The target is Autophagy-related protein 101.

Target sequence: MNCRSEILEVSVEGRQVEEAMLAVLHTILLHRSTGKFHYKKEGTYSIGTVGTQDIDCDFIEFTYVRVSSEELDRALHKAVSEFKDALRNSGSDGIGQVSLEFYQKKKSRWPFSDECIPWEVWTIKVNVVSLANEQERQICREKVGEKLGEKIINIVEVMNRHEYLPKMPTQSEVDNVFDTSLKDVQPYLYKISYQITDSLGTSVTTTMRRLIKDTLAL

Starting minibinder: MSDEEADKEERKRKYREQLGVLIARLEFLIEELRKQPPGSPFAQILEPLIHITQAIIRVFERKIAE

All structures and binding effects here are computed rather than measured, so they may be mistaken.

In which direction does the binder mutation R58K push binding?

Prediction: Sharply downward. Arg58, on the binder's second helix, only grazes the target's Thr52, and lysine finds no stable partner. The salt bridge from binder Arg62 to target Asp54 also disappears. Arginine may help hold this region in place, but these contacts hardly explain so large a drop. The starting design remains the current lead.

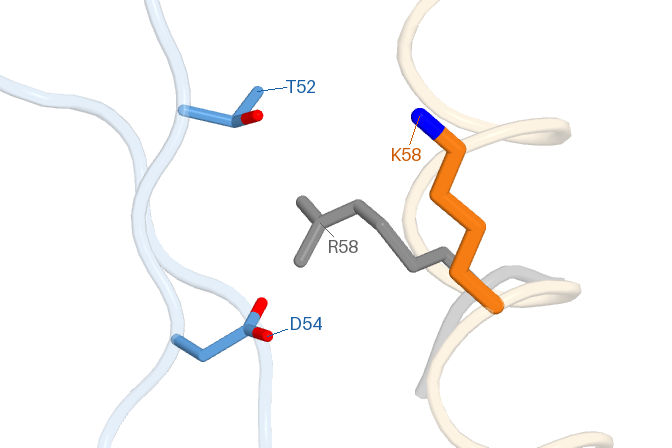
R58K, with the old side chain in gray, the new one in orange, and target residues Thr52 and Asp54 in blue. Here and below, any dashes link polar atoms that lie close in one sampled model; the description keeps to bonds found in a majority of the models.

Suppose your budget covers only designs that improve binding. Does I52L qualify?

Prediction: It doesn't; modelled binding falls steeply. Ile52, on the second helix, rests against the target's Leu30 and His31, whereas leucine keeps only Leu30. The two side chains are equal in size but branch at different points, which suggests that shape matters here.

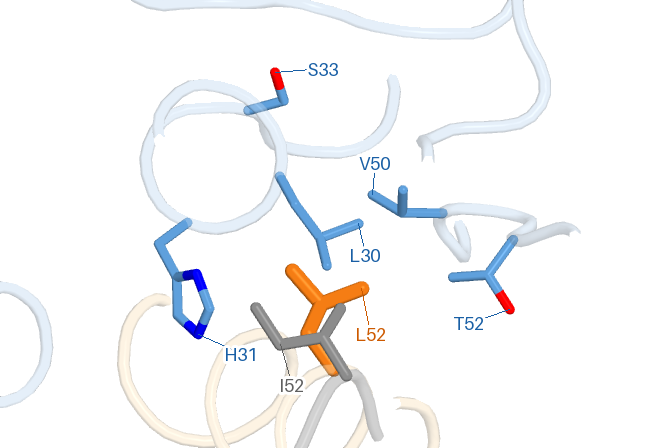
I52L beside target residues Leu30, His31, Ser33, Val50 and Thr52.

Good or bad for binding: Q18R?

Prediction: Bad. Gln18, on the first helix, lies against target Ile153. Arginine keeps that contact, reaches the target's Glu146 and Gly149, and hydrogen-bonds to the Glu146 backbone. Elsewhere, binder Val59 meets target Val65, and binder Arg62 pairs with target Asp56. These gains leave the decline unexplained, and the mutation is dropped.

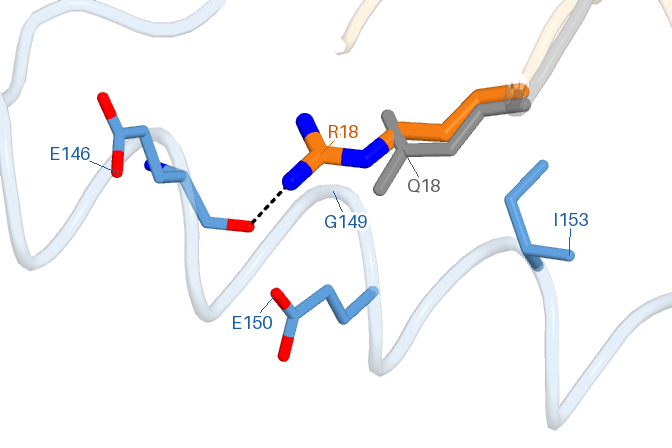
Q18R with target residues Glu146, Gly149, Glu150 and Ile153.

Which way do Q18D and R58K together move binding?

Prediction: Downward. Binder Asp18 touches target Ile153 as glutamine does, while Lys58 again gives up the faint contact with target Thr52. The drop is milder than with R58K alone, so aspartate may offset some of the harm, though the contacts do not show how. Neither mutation is kept.

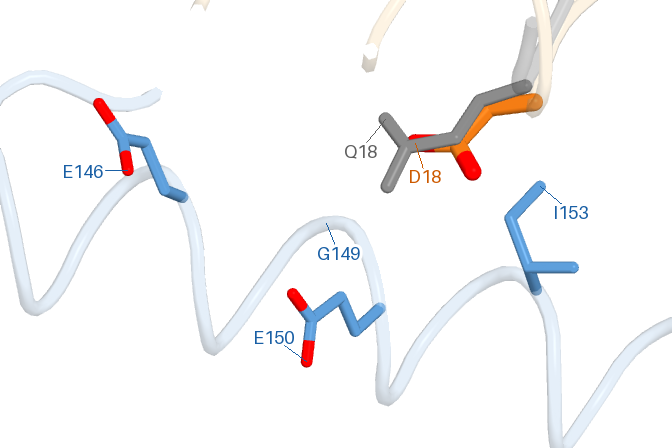
Q18D with target residues Glu146, Gly149, Glu150 and Ile153.

If only better binding is worth paying for, does L22M make the cut?

Prediction: It doesn't; this design is expected to bind far worse. Leu22, on the first helix, nestles against the target's Ile153 and Val156. With methionine, the binder cannot be placed reliably, so its contacts are unknown. Compact, branched leucine may suit this hydrophobic patch better than a flexible chain does.

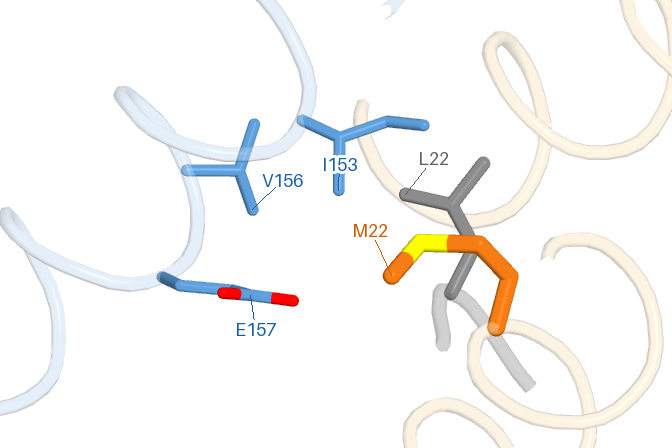
L22M near target residues Ile153, Val156 and Glu157.

Is H51S good or bad for binding?

Prediction: Good, and this design becomes the current lead. His51, on the second helix, only brushes the target's Val50 and Thr52, and serine has no lasting contact. Elsewhere, binder Arg25, Phe28 and Pro41 gain contacts with target Val156, His162 and Met168, respectively, while binder Lys14 loses its salt bridge to target Glu146. Removing a bulky, little-used ring may let the binder settle more comfortably.

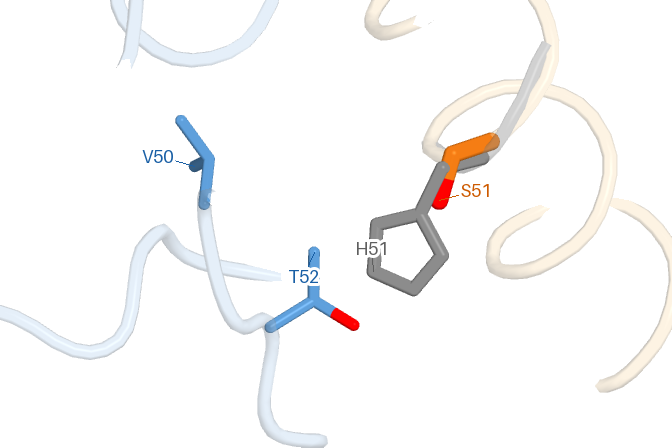
H51S beside target residues Val50 and Thr52.

With H51S in place, in which direction does D7R push binding?

Prediction: Upward. Asp7, early in the first helix, has no regular partner, but arginine forms a salt bridge with target Glu142. Binder Arg11 now also leans against Glu142, and binder Lys14 regains its bridge to target Glu146. Trading a negative charge for a positive one probably suits this acidic stretch. D7R joins the current lead.

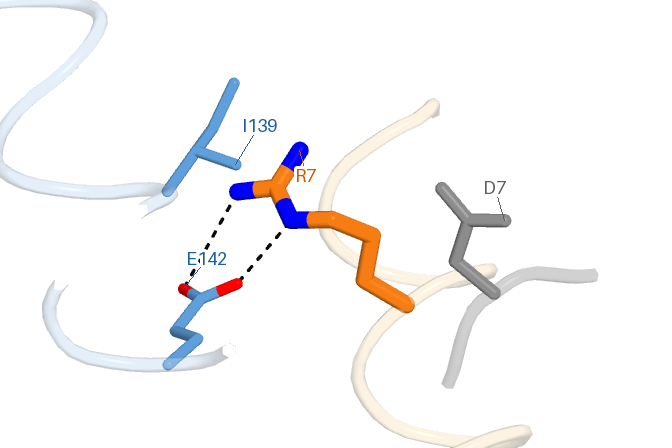
D7R with target residues Ile139 and Glu142.

On a budget reserved for improvements, does the pair R11E and I52S qualify?

Prediction: It doesn't; computed binding drops a long way. Binder Arg11 forms a salt bridge with target Glu142, whereas glutamate loses it and puts a negative charge near target Glu146. Binder Ser52 still touches the target's Leu30 and His31 and hydrogen-bonds to the Leu30 backbone, but it offers much less hydrophobic surface than isoleucine. Charge repulsion, poorer burial or both could be responsible, and both mutations are discarded.

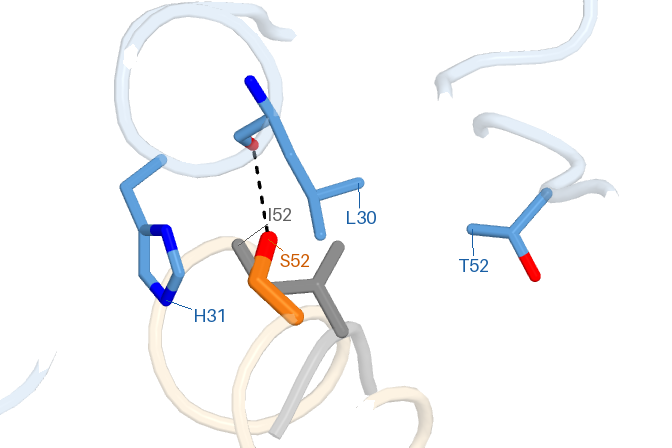
I52S beside target residues Leu30, His31 and Thr52.

Good or bad for binding: R25V combined with P48N?

Prediction: Good, and both enter the current lead. On the first helix, Val25 keeps arginine's contacts with the target's Val156 and Glu157 and adds Asn160. On the second, Pro48 scarcely reaches target Val50, while asparagine hydrogen-bonds to the target backbone at Ser33 and Val50 and rests against Thr49. Nearby, binder Ile52 gains target Val50, though binder Gln44 loses its hydrogen bond to target Tyr45. Snugger packing and new backbone bonds are both plausible causes, so neither mutation can take sole credit.

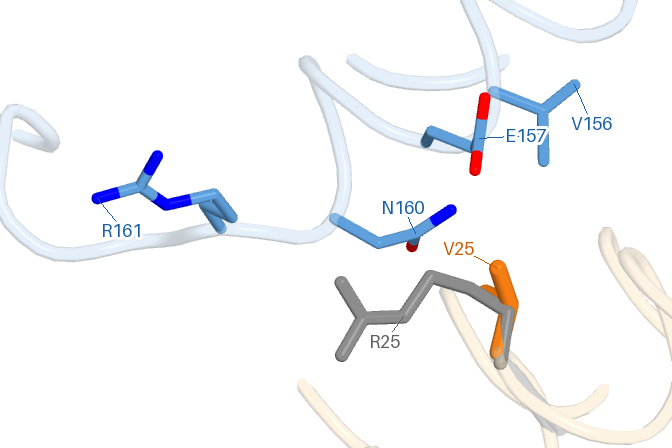
R25V with target residues Val156, Glu157, Asn160 and Arg161.

Where does R62K send binding?

Prediction: Nowhere much; it stays about level. Arg62, near the end of the second helix, forms a salt bridge with target Asp54, and lysine holds no contact. Binder Phe42 meanwhile picks up target Met168. The bridge appears dispensable in this setting, but without an improvement the current lead keeps arginine.

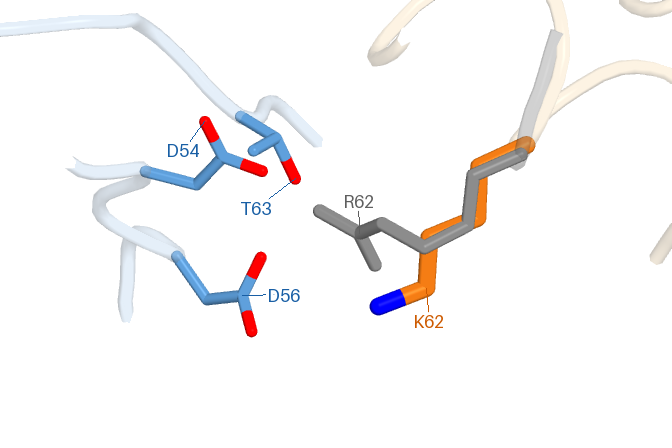
R62K near target residues Asp54, Asp56 and Thr63.

If you can afford only gains in binding, does V25L earn a place?

Prediction: It doesn't; modelled binding is essentially flat. Leucine retains valine's contacts with the target's Val156 and Asn160 but not Glu157. Binder Leu22 loses target Val156, while binder Gln44 gains packing against target Ile47. Either aliphatic side chain seems to fit, and valine stays.

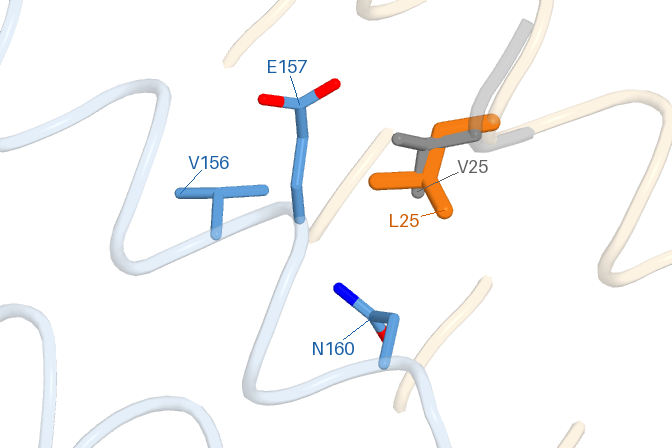
V25L with target residues Val156, Glu157 and Asn160.

Are V21Y and F28T together good or bad for binding?

Prediction: Neither good nor bad. Both sit on the first helix. Tyr21 keeps valine's contact with target Ile153 but loses Glu157, and Thr28 gives up phenylalanine's light touch on the target's Asn160 and His162. These positions may be tolerant, or the effects may cancel. The current lead is unchanged.

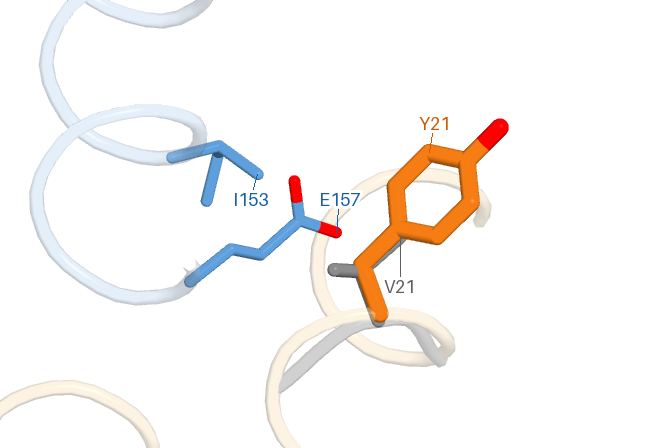
V21Y beside target residues Ile153 and Glu157.

In which direction does L29V push binding?

Prediction: Neither way; it stays roughly put. At this first-helix position, leucine and valine both lie against target Asn160, so the extra carbon seems unnecessary. Leucine is retained.

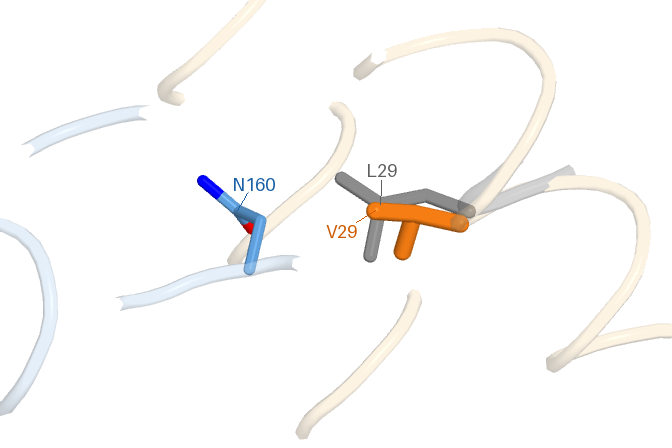
L29V next to target residue Asn160.

Does I56V qualify for a budget limited to improvements?

Prediction: It doesn't; expected binding is about the same. Ile56, on the second helix, sits against target Val65, and so does its replacement. Valine's similar branching probably preserves the fit. The current lead keeps isoleucine.

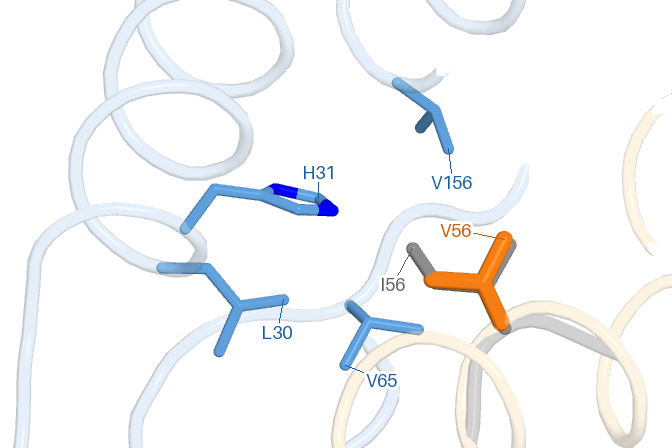
I56V among target residues Leu30, His31, Val65 and Val156.

Good or bad for binding: T53V?

Prediction: Neither. Thr53, on the second helix, skims target Asn160. Valine also approaches the target's His31 and Val156, but only loosely. Binder Phe42 and Gln44 add packing against target Leu165 and Ile47, respectively. The position may be too lightly engaged for a hydroxyl-to-methyl swap to matter, and threonine stays.

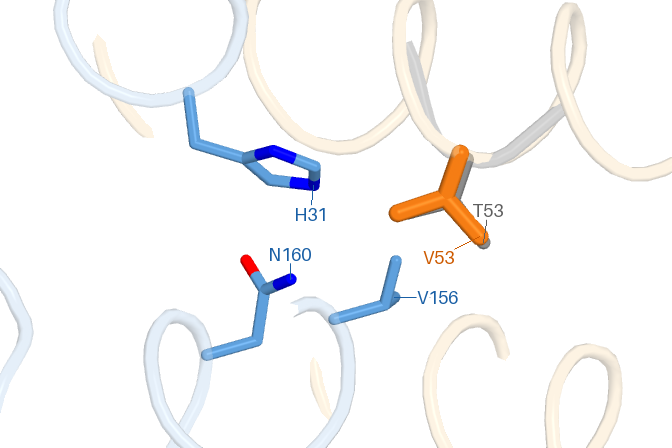
T53V near target residues His31, Val156 and Asn160.

The best design overall carries D7R, R25V, P48N and H51S. It is predicted to bind far better than the start, with a confidently modelled interface.

Final sequence: MSDEEARKEERKRKYREQLGVLIAVLEFLIEELRKQPPGSPFAQILENLISITQAIIRVFERKIAE

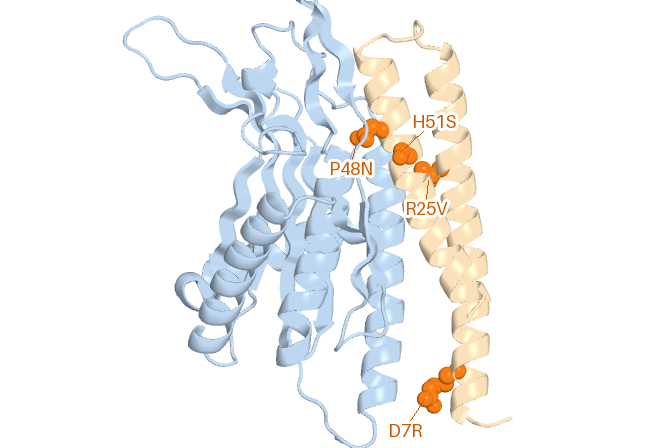
The whole final complex, with the target in pale blue, the binder in pale orange, and side chains that differ from the start as orange spheres.

What, then, does this target want? On the binder's first helix, the predictions favor positive side chains at positions 7, 11 and 14, facing the target's Glu142 and Glu146. Further along, they favor Gln18 and Leu22 against target Ile153, and valine or leucine at binder position 25 against target Val156.

On the second helix, they favor Ile52 against the target's Leu30, His31 and Val50, with a small serine beside it at binder position 51. Binder Asn48, tested only alongside the change at position 25, supplies an amide that bonds to the target backbone. Modest aliphatic swaps at binder positions 29 and 56 make little predicted difference.

The predictions argue against leucine at binder position 52, methionine at 22, arginine at 18, lysine at 58, and glutamate at 11 combined with serine at 52. Even a conservative swap can be costly in these models, and added contacts alone do not ensure a better design.